# Editing a minibinder against a DUF4386 protein

The target was a DUF4386 domain-containing protein from unclassified Gemmatimonadota, possibly a single domain of the full protein. Nothing here was measured: the structures are computed, and every effect on binding is a prediction.

Target sequence: MLRVLKDQPDMTQERQRRLERRLSVATLVGGLLVAMYWAMYFTNAVPVGQDDSLASAFESAFPVADALLGILLFAASRALYAGRRTGPFFLVAASATCLYLGFLDLTFYARIGMYWPLTTAGAVELLVNACCIGGGAAALRLGWRLWSAT

Starting design: DLSELPFLAPHMFFDLLIAWFKLMLAIAEDDDDDDEDEDEIDEEVDELESEAIRKAKEFIKLLAEAIEERRRERR

The predicted pose of the binder on its target:
Amino acid sequence: MLRVLKDQPDMTQERQRRLERRLSVATLVGGLLVAMYWAMYFTNAVPVGQDDSLASAFESAFPVADALLGILLFAASRALYAGRRTGPFFLVAASATCLYLGFLDLTFYARIGMYWPLTTAGAVELLVNACCIGGGAAALRLGWRLWSAT
Amino acid sequence: DLSELPFLAPHMFFDLLIAWFKLMLAIAEDDDDDDEDEDEIDEEVDELESEAIRKAKEFIKLLAEAIEERRRERR
């Protein structure tokens, strides 16, 4: 059995549409997560960085950057749901932004010693950053696959 | 009760974050397994999607209740 027959890059349009619909839901949830985080931040419900003035200052600079990510996620969700060619475009843009912000945040907290020794606040930030980077990488890969199929 | 919101919101946020992360990985895994024409993987993705949507709805409901309580406190 030939590998080429098993790895056809042009799958049925039904499979591609199913992937686009699933990613539309996933990006919508992702955008809601961004909004939820900042709703918690501004109501002082976030458990991280409360006693560290440097960490607090760093996080306070992020709302505009996170707004960009949220806009790209919602744009990707809308375009993917409609089956538009711009769907993979916004998905790749959103995932790249998500990766950039995740690595920036991870690098900052590693630099200031938040993970050494690991505190409860550091563990929370590590979990958030790991999910952001892992999920963003998956989204980037899938966005590239959809973009290449057009 | 707004006094419980600071404890419930972080818990619900992390539940949704983990659900979203699992959903993303499952979608990527399903796409990577081109050799499998099975509906079992599609059912797993559908279950993770439904769970993520349910948790998102629960959080939105919590926020709506908190907003309504703040409006009552004003007048």

The 75-residue starting design laid two helices against a largely helical target. Its first helix presented F13, L16, L17, W20, F21 and M24 to a hydrophobic surface that included target L33, M36, M40, V128 and C131. At the end of that helix, binder D30, D31 and D32 formed salt bridges with target R22, R145 and R141, respectively. The second helix met target R18 and R22 with acidic side chains, and V25 and M36 with packing contacts.

Each trial was compared with the parent, the best design up to that point.

Trial 1. D32E left predicted binding about where it was. At the end of the binder's first helix, the longer glutamate kept the salt bridge to target R141 and added some packing against it. Either acid could evidently reach this arginine, and the edit was not kept.

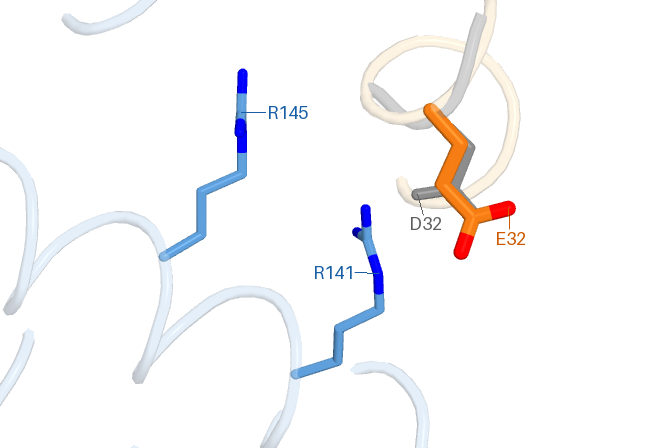
D32E beside target R141 and R145, with the old side chain in gray, the new one in orange and target residues in blue. In every panel, a dashed line is a polar contact in that particular model; some don't hold up in repeat predictions, and the text doesn't count them.

Trial 2. P10W/F13V/L17F made a poorer predicted binder. All three sat in the first helix. W10 reached target Y37 and V124 as well as M40, and F17 added C132 to the leucine's contacts. But where F13 had touched target L33, M36, Y37 and M40, the short valine reached only M40. Binder W20 also lost target G30, and binder A28 lost L142. Shrinking position 13 may have left a gap, though no edit was tested alone.

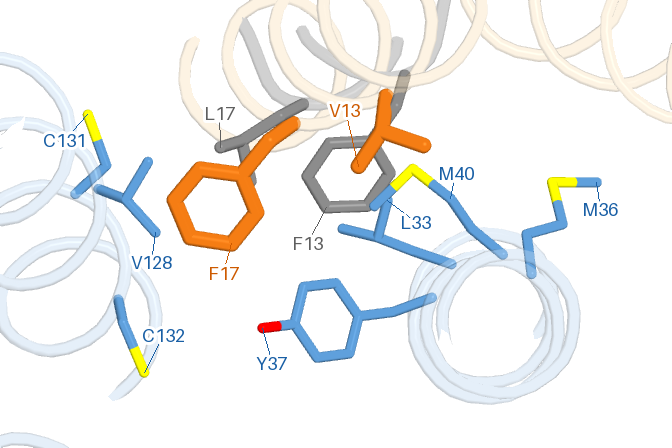
L17F and F13V among target L33, M36, Y37, M40, V128, C131 and C132.

Trial 3. With P10F/F13L/D34V, the design was neither a better nor a poorer predicted binder. F10 traded target M40 for V124, while L13 kept all of the phenylalanine's partners except M36. In the binder's loop, position 34 only grazed target R15 before and after. The second helix picked up contacts with target V29, M36 and M40, which may have offset the losses. The parent stayed.

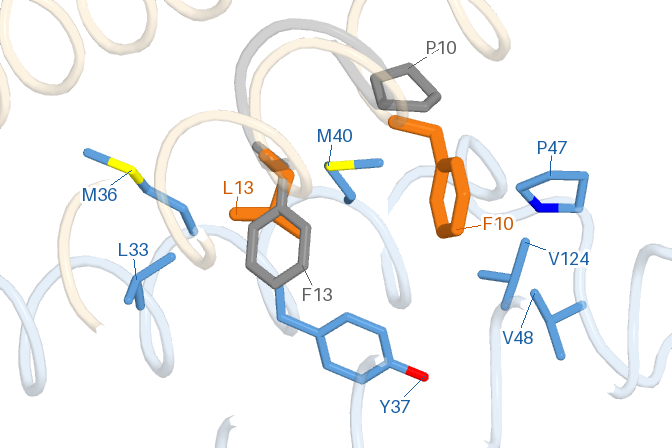
F13L and P10F near target L33, M36, Y37, M40 and V124.

Trial 4. F21Y/D35S/F59L also came out level with the parent. Y21, in the first helix, lay against target C131 and G134 just as phenylalanine had, and loop position 35 had no lasting contact in either form. L59, in the second helix, stayed on target M36. Binder L63 gained that methionine while F13 and L16 lost it, so the packing was mostly redistributed.

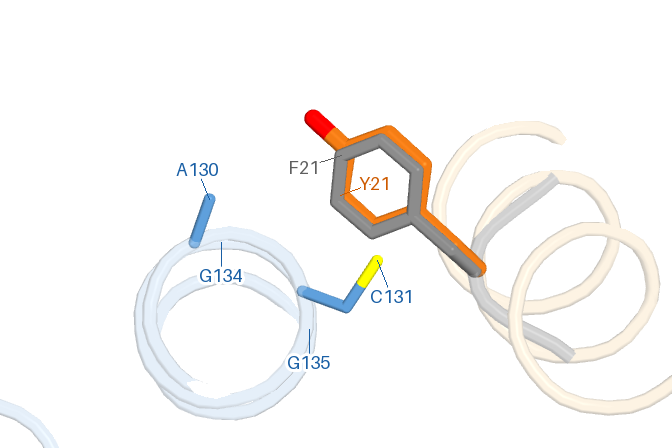
F21Y next to target A130, C131, G134 and G135.

Trial 5. A28V made no real difference to predicted binding. Late in the first helix, alanine had touched only target L142, and valine extended this to A138 and R141. There was room for the branched side chain, but the extra contact brought no clear gain and the edit was dropped.

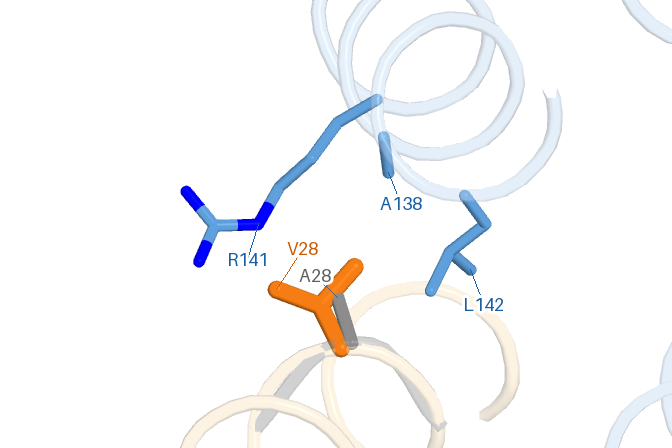
A28V facing target A138, R141 and L142.

Trial 6. F21N was about as good a predicted binder as the parent. The asparagine remained on target C131, gave up G134 and formed a hydrogen bond to the backbone of G135. Glycines leave a helix backbone exposed, so a polar partner may have been able to make up for the missing ring. The parent was unchanged.

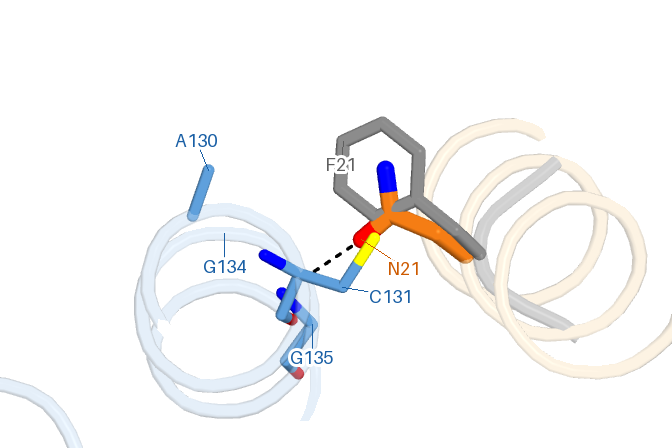
F21N alongside target A130, C131, G134 and G135.

Trial 7. A9L/D31A/E49D produced a far poorer predicted binder. In the first helix, L9 packed on target M40, which alanine had only brushed. D31 had packed against target L142 and R145 and formed a salt bridge with the latter. A31 lost these contacts, keeping the hydrogen bond from its own backbone to R145 and touching L19. In the second helix, the shorter D49 all but lost target V25. Removing the charge pair is a plausible cause, but it cannot be separated from the other edits.

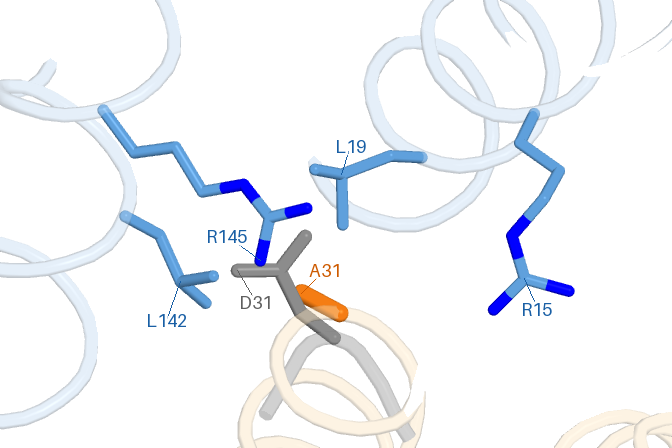
D31A with target R15, L19, L142 and R145.

Trial 8. D30W gave a better predicted binder and became the parent. Near the end of the first helix, the tryptophan gave up the aspartate's salt bridge to target R22 but kept the backbone hydrogen bond to R15. It also packed against target R15, R18, L19 and R22. Arginine offers a long hydrocarbon stem and a flat charged tip, both good partners for an indole ring. That broad contact probably outweighed the lost charge pair, especially with binder D42 and D46 available to pair with R22.

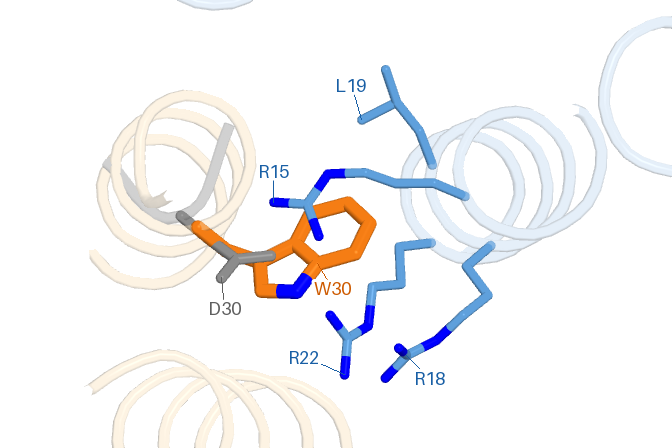
D30W among target R15, R18, L19 and R22.

Trial 9. After A52L, predicted binding was essentially unchanged. The second-helix leucine packed on target V29, which alanine had hardly reached, and binder I60 gained M36. Meanwhile binder W20 lost V29 and E38 lost its salt bridge to target R15. The gains and losses may have cancelled, and the edit was set aside.

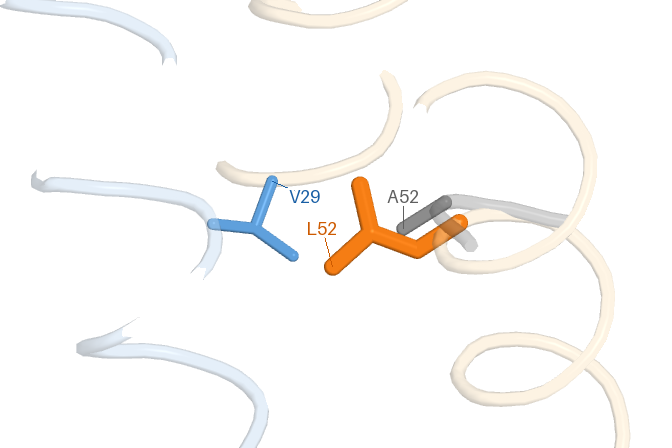
A52L opposite target V29.

Trial 10. A66L yielded a predicted binder on a par with the parent. This second-helix position made no persistent contact with the target as alanine or as leucine, so the added bulk had nothing there to work on. It was not carried forward.

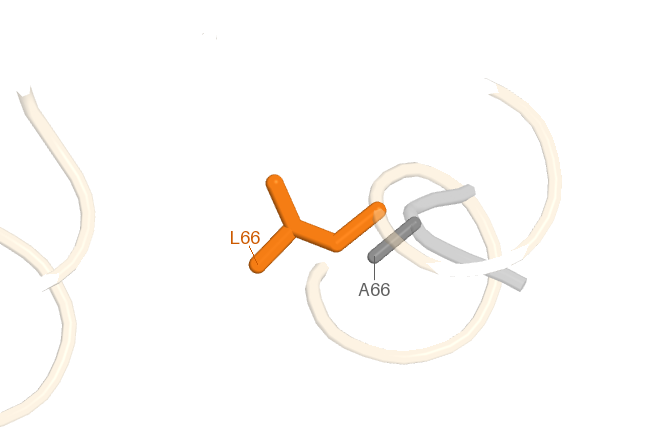
A66L, with no target residue close enough to be drawn.

Trial 11. L16Y/I18K/W30Q, all in the first helix, made the design a poorer predicted binder. Y16 kept the leucine's contacts, added target L32 and hydrogen-bonded to the backbones of V29 and L33. K18 lost the isoleucine's faint touch on target L127. Q30 held the backbone bond to target R15 and made a hydrogen bond to R22, but the tryptophan's packing was gone. Given trial 8, that loss is the likeliest explanation, though burying a lysine near this hydrophobic surface could also have been costly.

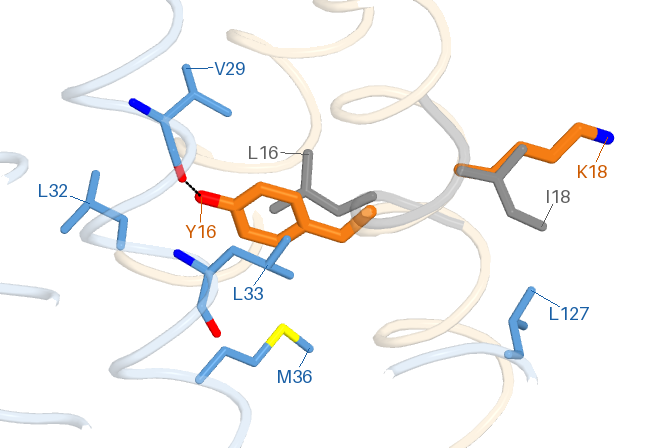
L16Y and I18K near target V29, L32, L33, M36 and L127.

Trial 12. P10L/W30Y/E49Q was a poorer predicted binder than the parent. L10 stayed on target M40 and Q49 on V25, so those contacts changed little. Y30, however, only skimmed target R15 and R22, losing the tryptophan's packing and backbone hydrogen bond. Binder D33 lost its backbone bond to R15 too. This suggests that an aromatic ring alone was not enough at position 30, and that the indole's size or shape mattered.

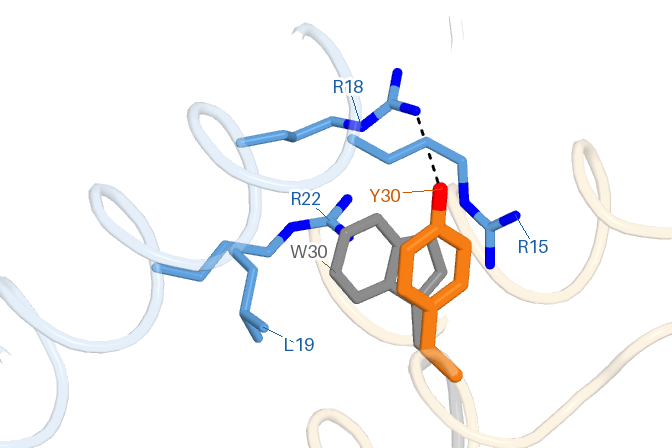
W30Y beside target R15, R18, L19 and R22.

Trial 13. F13L/L16Q/D46E neither helped nor hurt predicted binding appreciably. L13 kept all of the phenylalanine's partners, and Q16 stayed on target L33 and M36 while losing V29, which binder A52 picked up. In the second helix, E46 lost the aspartate's salt bridge to target R22, and binder D42 lost its backbone bond to the same arginine. The contacts do not explain why these losses cost so little. The parent stayed.

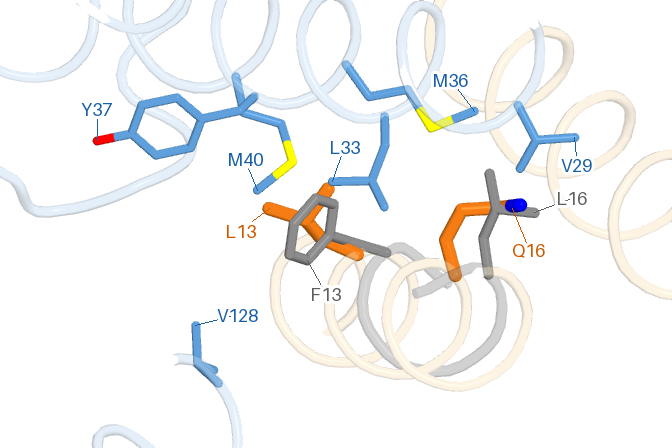
F13L and L16Q against target V29, L33, M36, Y37, M40 and V128.

Trial 14. The L16Y/D34N/D46N design was no better or poorer a predicted binder. Y16 again bonded to the backbones of target V29 and L33, this time losing M36. Loop residue N34 made no stable contact, and N46 replaced the salt bridge to target R22 with a hydrogen bond. None was kept. Tyrosine at 16 thus appeared tolerable, which points further toward the other edits in trial 11.

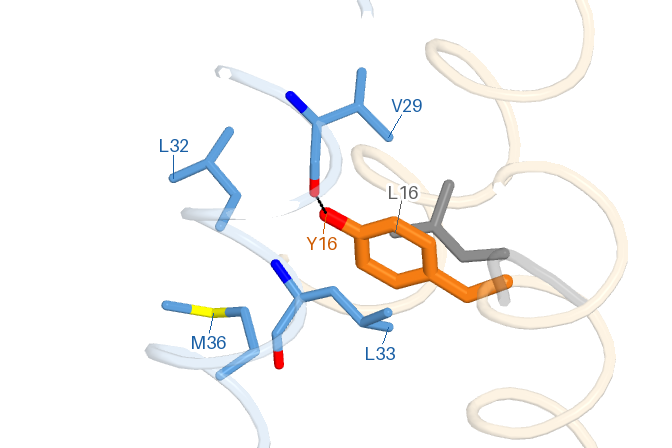
L16Y with target V29, L32, L33 and M36.

Trial 15. A better predicted binder came from P10L/F13W/L63V, and all three edits were carried forward. L10 left target M40 and only brushed the loop residues V46 and V48. W13 kept target L33, Y37 and M40, exchanged M36 for V128 and hydrogen-bonded to the backbone of L33, something phenylalanine's side chain cannot do. In the second helix, V63 packed on target M36 and M40, where leucine had made no regular contact. Binder I67 and R70 also reached target T43 and N44. Both the new hydrogen bond and a closer-fitting second helix may have contributed, but no single edit can take the credit.

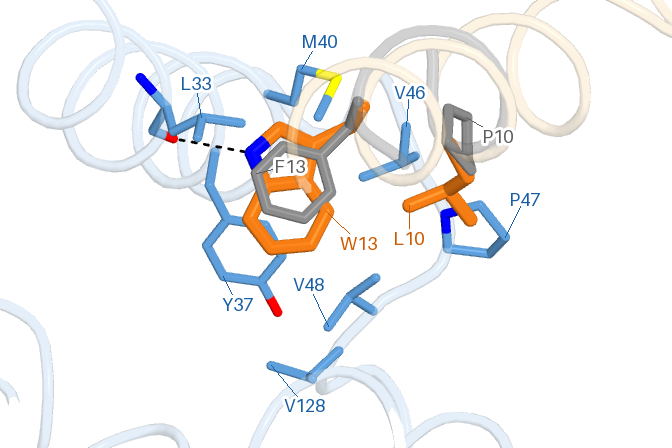
F13W and P10L near target L33, Y37, M40, V46, V48 and V128.

Trial 16. W13M/W20Y/I27E turned the parent into a far poorer predicted binder. M13 touched only target Y37. Y20 packed on target A26, V29 and G30, but lost L33, G135 and the tryptophan's hydrogen bond to the A26 backbone. E27 kept target R22 while losing the hydrophobic L23 and L142. Two backbone hydrogen bonds and much of the first helix's packing disappeared together, which probably explains the drop without showing which edit mattered most.

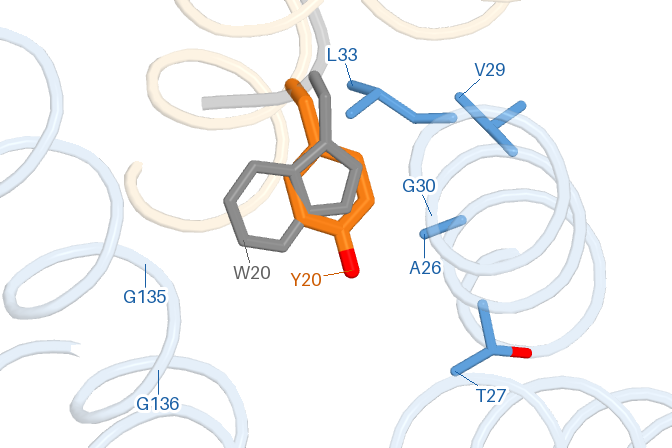
W20Y among target A26, V29, G30, L33 and G135.

The best design was the one from trial 15, carrying P10L/F13W/D30W/L63V. It was a far better predicted binder than the start, with a confidently modelled interface.

Final design: DLSELPFLALHMWFDLLIAWFKLMLAIAEWDDDDDEDEDEIDEEVDELESEAIRKAKEFIKLVAEAIEERRRERR

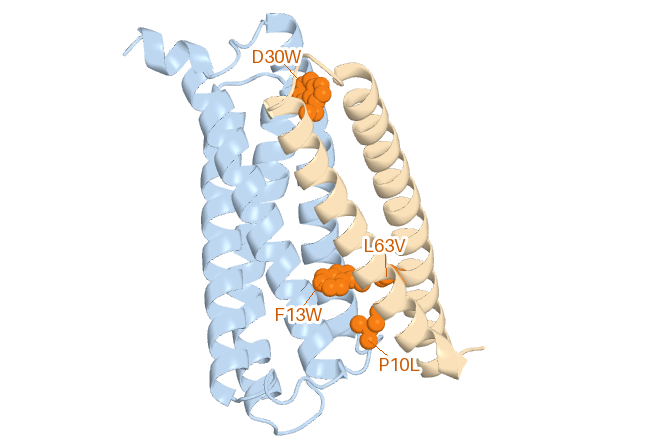
The final complex, with the target in pale blue, the binder in pale orange and side chains that differ from the start as orange spheres.

## What this target wants from a binder

The predictions favor a hydrophobic first helix with large side chains at three places. Tryptophan at binder position 30, lying across target R15, R18, L19 and R22, has the clearest support, since it helped on its own. W13 and W20 each combine packing with a hydrogen bond to the target backbone, at L33 and A26 respectively, although they were only tested alongside other edits. Leucine could stand in for phenylalanine at 13, while valine and methionine appeared only in poorer predicted binders.

Around these, the best model used nonpolar side chains at binder 14, 17, 24 and 27, and at 59, 60 and 63 over target M36. Acids met the arginines, notably binder D31 with target R145 and binder D42 with target R18 and R22. Binder positions 16, 21, 32 and 46 were more forgiving.

The predictions argue against replacing the tryptophans with smaller side chains and, less directly, against losing the acid at 31 or putting a charge at 27. Extra bulk at 28, 52 or 66 offered no predicted gain.